# A helical minibinder against an ECF sigma factor

The starting design is a 67-residue minibinder that rests its first and third helices against the target, an ECF-subfamily RNA polymerase sigma-70 factor from Cytophagales.

Target sequence: MKSDFQGFLDNNHRIIAKVCRIYTDSTEDFNDYYQECIVQLWRSFDTFRGASKLSTWTYRVCLNVCLSQLRSKKRTIPTENREIPDIIDEDSALQEERVQELYKAIKLLRESDRAIILLYLEEKSYKEMAEILGITVTNVGAKVNRVKAQLKKIIDERFGH

Starting design: DRQADLIDLFLFQFLLGEQTPEALERAKREFRAYIAARTEFTEAEKRRMVEVFNARAERMFAKALRQ

Predicted complex (target, then binder):
Amino acid sequence: MKSDFQGFLDNNHRIIAKVCRIYTDSTEDFNDYYQECIVQLWRSFDTFRGASKLSTWTYRVCLNVCLSQLRSKKRTIPTENREIPDIIDEDSALQEERVQELYKAIKLLRESDRAIILLYLEEKSYKEMAEILGITVTNVGAKVNRVKAQLKKIIDERFGH
Amino acid sequence: DRQADLIDLFLFQFLLGEQTPEALERAKREFRAYIAARTEFTEAEKRRMVEVFNARAERMFAKALRQ
Repeated sequence: MKSDFQGFLDNNHRIIAKVCRIYTDSTEDFNDYYQECIVQLWRSFDTFRGASKLSTWTYRVCLNVCLSQLRSKKRTIPTENREIPDIIDEDSALQEERVQELYKAIKLLRESDRAIILLYLEEKSYKEMAEILGITVTNVGAKVNRVKAQLKKIIDERFGH
Repeated sequence: DRQADLIDLFLFQFLLGEQTPEALERAKREFRAYIAARTEFTEAEKRRMVEVFNARAERMFAKALRQ
């Protein structure tokens, strides 16, 4: 029922936020991606009937939204008139510097690779990751190994010096 | 969510290294020591963060052993 959707959001908003965070560079974009994720989750909530885990469906919808939005943004590069009041962003000022470095490093990965490392951190099995990403389990294993090595290299070279 | 960010950070550091029993115990010690030194969290929050981190790190280590 649609009345249960608020309960779903209360329990799953962190998943949505984590996906949106790794695909956006501004509060404005984060809010836009987040809102679109909620809209798409709402539209399919009543028709979702346990063909997969609720979390698997949630990740799939949010990743599809964020990748689609990111690809649209790449064609248009109007960076003017963005209001990013850095002096008002207390979360940036209060965040551990290393947390900021981690997210910057993740955003240097290719778009598809960001999803790999996020899902791995979120304790998804290789089978679940394959289902979410639409690739084979063998491909997941190879990608995890490569992406871990690449992320370690980025962190060491950019933030270890 | 600053608490989750710190947990994720230290889990990433564990994930990116070689996952051995020694590395797991070192990760637990380092997270606990880091959290104990924080002044911005209550003692209840610190205990919960350590419990969550330890449980997640142990599950990740167990997953690595099955591969």

Helix 1 sets hydrophobic side chains against target Val99, Leu102, Leu121 and Leu151, and acidic ones against target Arg14, Lys18 and Arg21. Helix 3 follows the target from Tyr120 to Tyr126. All structures and binding outcomes here are computed predictions, with no laboratory measurement behind them.

Edited residues always belong to the binder, and their contact partners to the target. Each candidate is built on the current lead, initially the starting design.

## Around target Tyr120 and Glu123

The first candidate changes leucine 15 to tyrosine in helix 1 and lysine 63 to phenylalanine in helix 3. Both old residues touch target Tyr120, and Leu15 also meets Leu121. The predicted outcome, against the current lead, is a loss. Tyr15 trades Leu121 for Ile117, while Phe63 reaches Tyr126 but gives up a hydrogen bond to the Lys124 backbone. Binder Leu16 and Met60 also lose contacts, so the rings may disturb nearby packing.

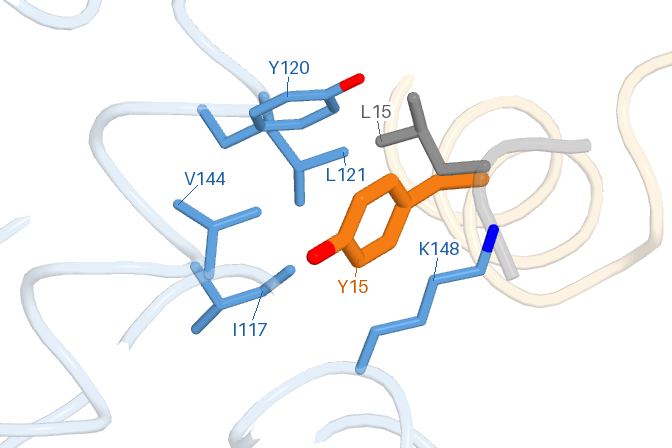
Leucine 15 to tyrosine, with the old side chain gray, the new one orange, and target residues including Ile117, Tyr120 and Lys148 blue. The close-ups each come from a single predicted structure, whose polar contacts are dashed; the description keeps to bonds found in a majority of the models.

In helix 3, arginine 56 to phenylalanine and arginine 59 to glutamine replace residues that form salt bridges with target Glu123. With these edits, the target is expected to be held more weakly. Both replacements still touch Glu123, but the salt bridges are gone, as is the hydrogen bond from Arg56 to the Leu121 backbone. Packing probably cannot make up for them all.

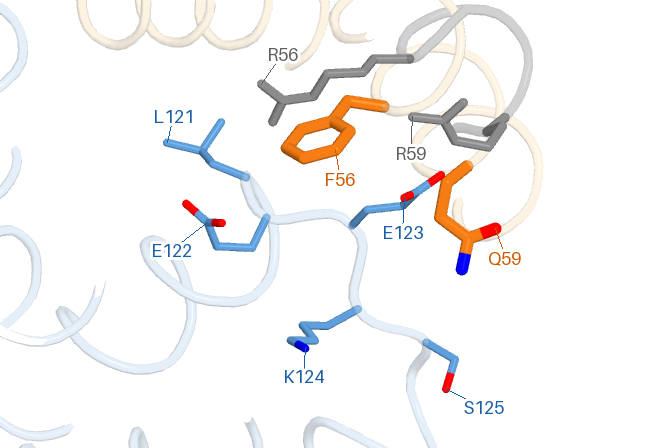
Arginine 56 to phenylalanine and arginine 59 to glutamine, beside target Glu122 and Glu123.

Alanine 4 to glutamate, in helix 1, comes with arginine 59 to asparagine. Ala4 has no steady partner, while Arg59 pairs with target Glu123. What follows is enhanced predicted binding, and this becomes the current lead. Glu4 forms a salt bridge with target Arg14, and Asn59 only grazes Glu123. The new charge pair plausibly outweighs the old, though neither edit is tested alone.

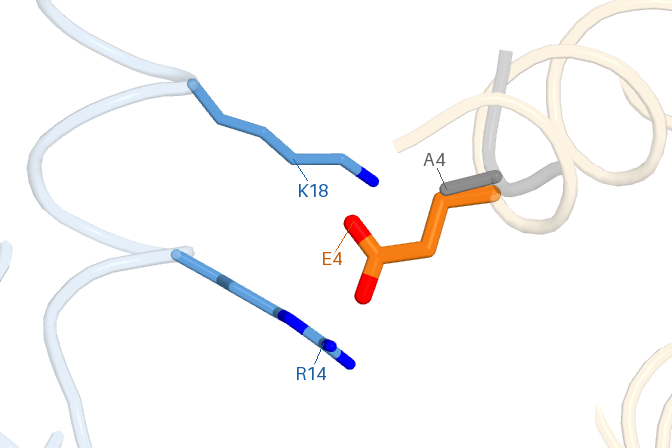
Alanine 4 to glutamate, near target Arg14 and Lys18.

Next come asparagine 59 to valine, at that light Glu123 contact, and arginine 66 to lysine, at a helix 3 position with no steady partner. The computed result is a wash, and the lead stays. Val59 rests against Glu123 and Lys66 remains free, suggesting that packing at position 59 adds little.

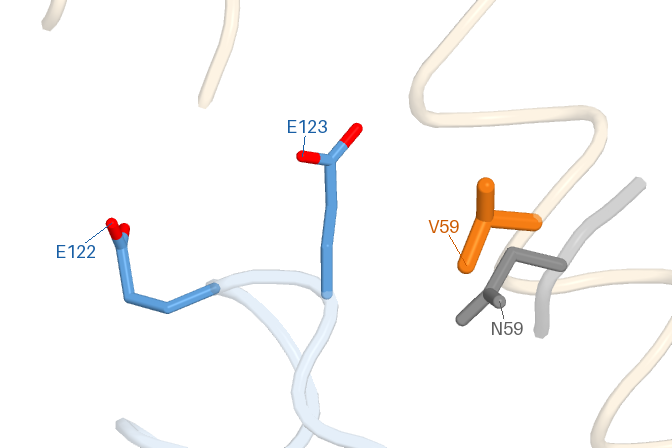
Asparagine 59 to valine, beside target Glu122 and Glu123.

Another candidate changes glutamine 13 to tyrosine and arginine 56 to glutamate. Gln13 brushes target Arg98, while Arg56 pairs with Glu122, touches Glu123 and bonds to the Leu121 backbone. Should these edits be adopted, the predicted hold is far weaker. The binder cannot be placed reliably, so no new contacts can be read. Repulsion between Glu56 and the target's glutamates is a reasonable guess, but Tyr13 may contribute.

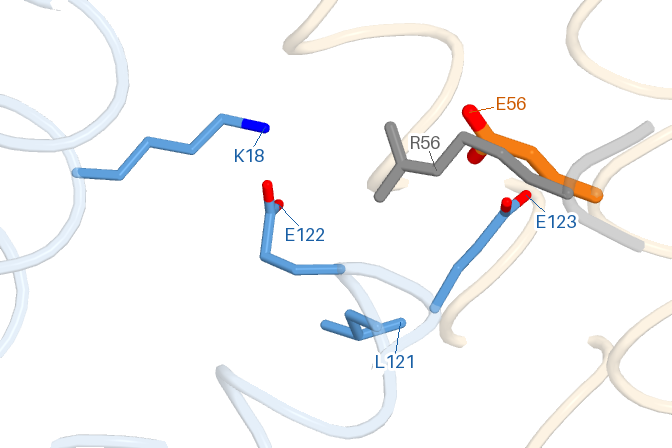
Arginine 56 to glutamate, with target Leu121, Glu122 and Glu123.

## The hydrophobic face of helix 1

Leucine 9 to valine shortens a residue lying against target Arg98 and Val99. Alongside it, glutamine 19 to tyrosine replaces a loop residue hydrogen-bonded to Lys148. Modelled binding is impaired. Val9 keeps its partners and adds Leu102, whereas Tyr19 merely skims Tyr120 and Lys148. The lost hydrogen bond may matter, as may contacts lost elsewhere with target Ile117 and Tyr120.

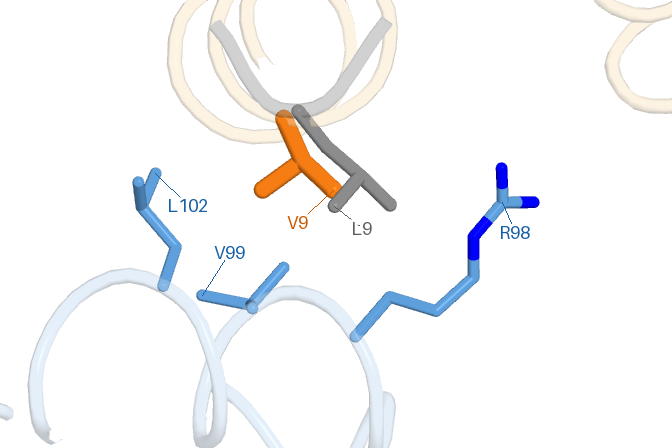
Leucine 9 to valine, against target Arg98, Val99 and Leu102.

Phenylalanine 12 to tyrosine is paired with glutamine 19 to isoleucine. Phe12 sits among target Leu102, Leu151 and Ile155, and Gln19 bonds to Lys148. Compared with the current lead, the prediction is about even, and neither edit is kept. Tyr12 has the same neighbours, while Ile19 makes no lasting contact. The Gln19 hydrogen bond therefore looks dispensable, which weakens it as an explanation for the previous result.

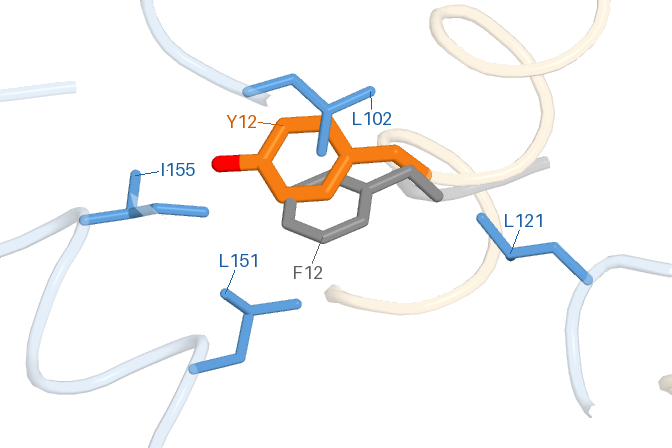
Phenylalanine 12 to tyrosine, among target Leu102, Leu151 and Ile155.

The next edits are arginine 2 to glutamate and leucine 15 to isoleucine. Arg2 forms a salt bridge with target Glu96, and Leu15 touches Ile117, Tyr120 and Lys148. The target is predicted to be held far more tightly, and both edits enter the current lead. Glu2 hardly reaches Leu94 and Gln95. Ile15 meets Tyr120 and makes a backbone hydrogen bond with Lys148, while binder Phe12 exchanges Ile155 for Ile106, Ile117 and Leu121. Isoleucine's shape may let that ring settle better, but the edits' contributions cannot be separated.

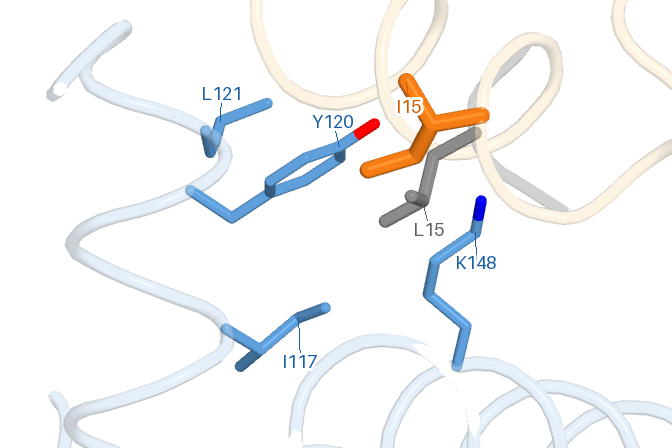
Leucine 15 to isoleucine, near target Ile117, Tyr120 and Lys148.

Leucine 11 to valine and glutamine 67 to phenylalanine alter residues resting on target Leu121 and Tyr126, respectively. Computed binding suffers. Both replacements keep those partners, although binder Arg56 loses its salt bridge to Glu122. The contacts offer no clear cause.

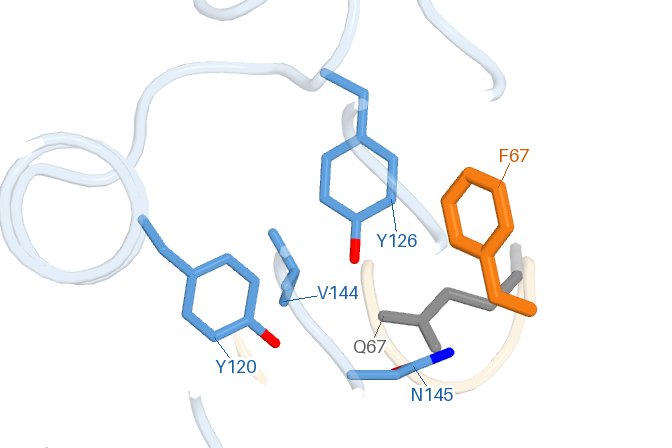
Glutamine 67 to phenylalanine, near target Tyr126 and Asn145.

Phenylalanine 12 to isoleucine removes the ring nestled among target Leu102, Ile106, Ile117, Leu121 and Leu151. The predicted outcome is neither gain nor loss, and Phe12 stays. Ile12 retains these partners except Ile106, so the site seems to need hydrophobic bulk more than aromaticity.

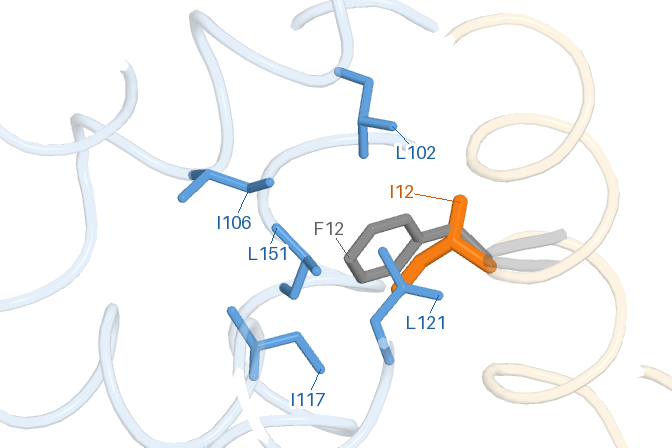
Phenylalanine 12 to isoleucine, among target Leu102, Ile117, Leu121 and Leu151.

## The polar borders

Glutamine 13 to glutamate changes a helix 1 residue in slight contact with target Arg98. The expected hold is about equally tight, and the lead is unchanged. Glu13 does form a salt bridge with Arg98, but the cost of drawing charges away from water may cancel the benefit.

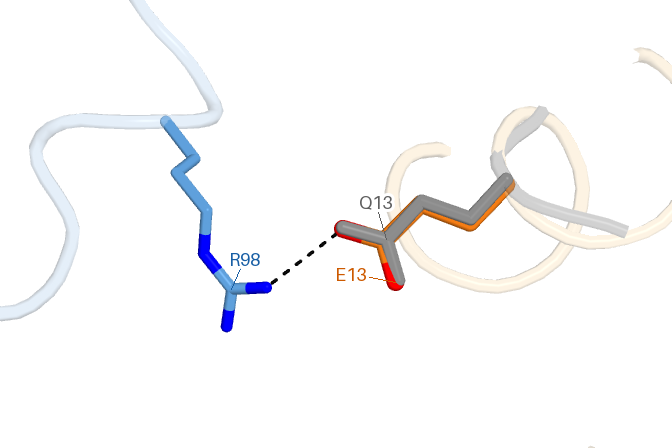
Glutamine 13 to glutamate, facing target Arg98.

Lysine 63 to methionine replaces a side chain that lies on target Tyr120 and hydrogen-bonds to the backbone of Tyr120 and Lys124. No net effect on binding is predicted, and Lys63 remains. Met63 leans on Glu123 instead, suggesting that those hydrogen bonds are replaceable.

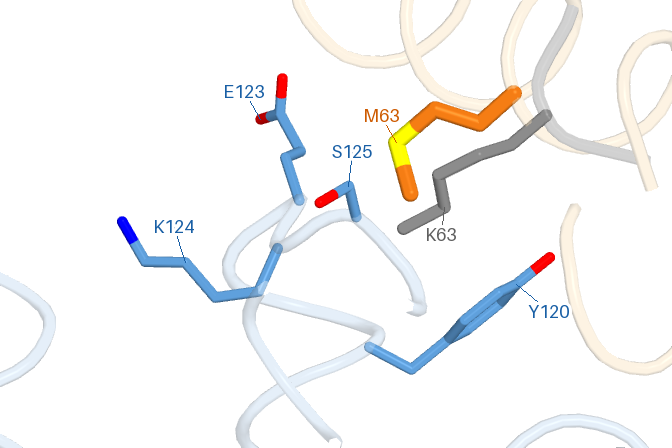
Lysine 63 to methionine, near target Tyr120, Glu123 and Lys124.

Glutamate 4 to histidine comes with aspartate 5 to glutamate. Glu4 pairs with target Arg14 and Lys18, while Asp5 pairs with Arg21, hydrogen-bonds to Gln95 and touches Val99. Relative to the current lead, the modelled result is a loss. His4 touches Arg14 without either salt bridge, and Glu5 keeps Arg21 and Val99 but loses Gln95. Poorer charge matching with this basic patch is a likely cause, though either edit could be responsible.

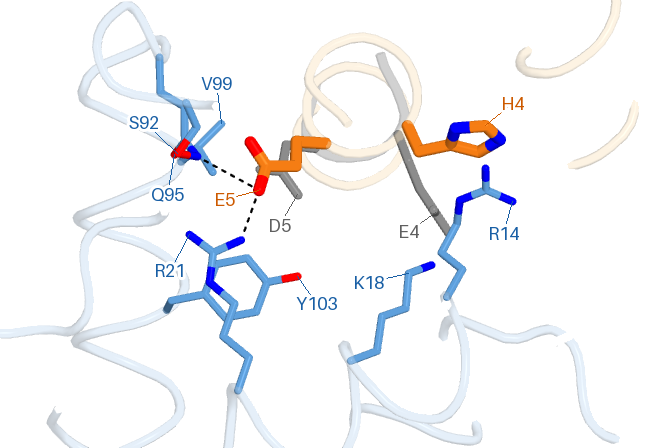
Glutamate 4 to histidine and aspartate 5 to glutamate, near target Arg14, Lys18, Arg21 and Gln95.

## Helix 3 and the binder's tail

Lysine 63 to glutamine is combined with glutamine 67 to phenylalanine. Lys63 bonds to the target backbone, and Gln67, at the binder's tip, lies against Tyr126. If adopted, the pair is predicted to loosen the hold. Gln63 makes only glancing contacts, while Phe67 stays on Tyr126. Both candidates carrying Phe67 fare worse, which casts suspicion on it without isolating it.

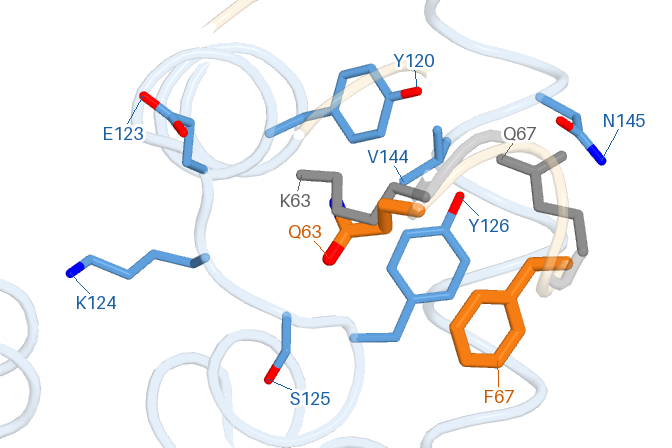
Lysine 63 to glutamine and glutamine 67 to phenylalanine, near target Tyr120, Lys124 and Tyr126.

Methionine 60 to leucine alters a residue touching target Tyr120 and Glu123. Computed binding is enhanced, and this becomes the current lead. Leu60 keeps both partners and adds Leu121. Its branched, less flexible side chain probably fits this surface more snugly.

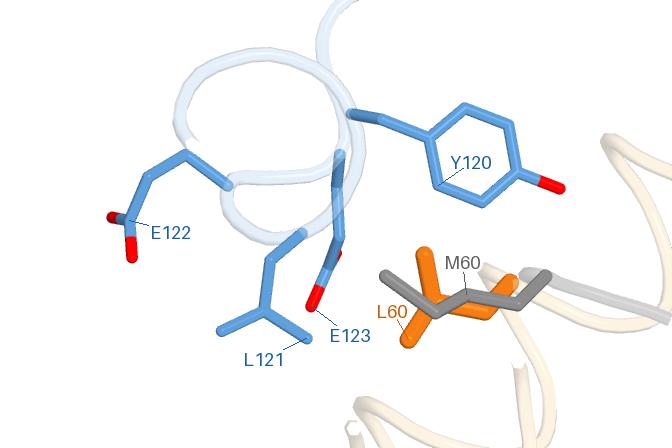
Methionine 60 to leucine, against target Tyr120, Leu121 and Glu123.

Glutamine 13 to glutamate and lysine 63 to methionine now come together, with Gln13 brushing target Arg98 and Lys63 bonded to the Tyr120 and Lys124 backbone. The predicted outcome is a wash, and neither is kept. Glu13 pairs with Arg98, Met63 touches Tyr120 and Glu123, and binder Leu60 loses Leu121. As with each edit alone, gains and costs appear to balance.

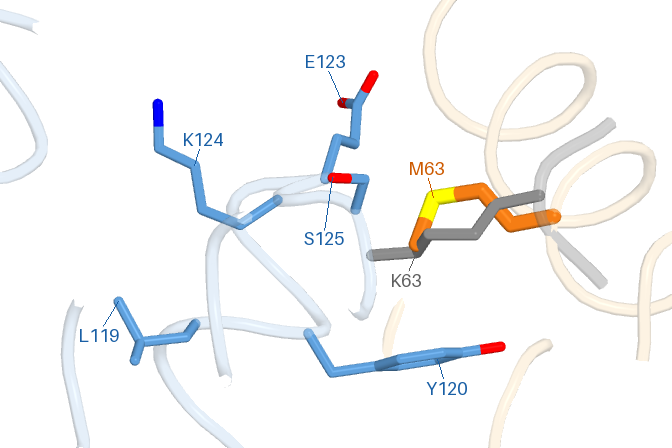
Lysine 63 to methionine, beside target Tyr120 and Glu123.

## The whole interface

The best design overall carries Glu2, Glu4, Ile15, Asn59 and Leu60. It is predicted to bind far better than the start, with a confidently modelled interface.

Final design: DEQEDLIDLFLFQFILGEQTPEALERAKREFRAYIAARTEFTEAEKRRMVEVFNARAENLFAKALRQ

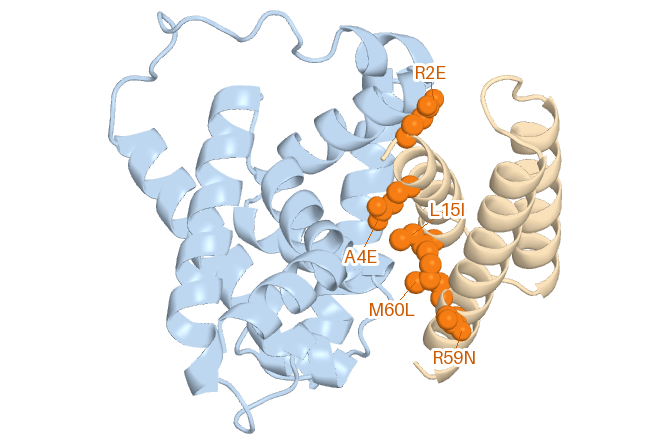
The final complex, with the target pale blue, the binder pale orange and side chains that differ from the start as orange spheres.

The predictions favor a hydrophobic face at binder positions 9, 11, 12, 15 and 16. Position 12 accepts phenylalanine, tyrosine or isoleucine, and isoleucine at 15 does well together with glutamate at 2. Leucine at 60, against target Tyr120 and Leu121, is the one gain traced to a single edit.

Around that face, they favor acids at binder positions 4, 5 and 8 for target Arg14, Lys18 and Arg21, and arginine at 56 for target Glu122 and Glu123. Binder positions 13, 59 and 63 tolerate some variety. The changes to avoid, each seen only in paired edits, are replacing Arg56, especially with an acid, histidine at 4 with glutamate at 5, valine at 9 or 11, and aromatic rings at 15, 63 or 67.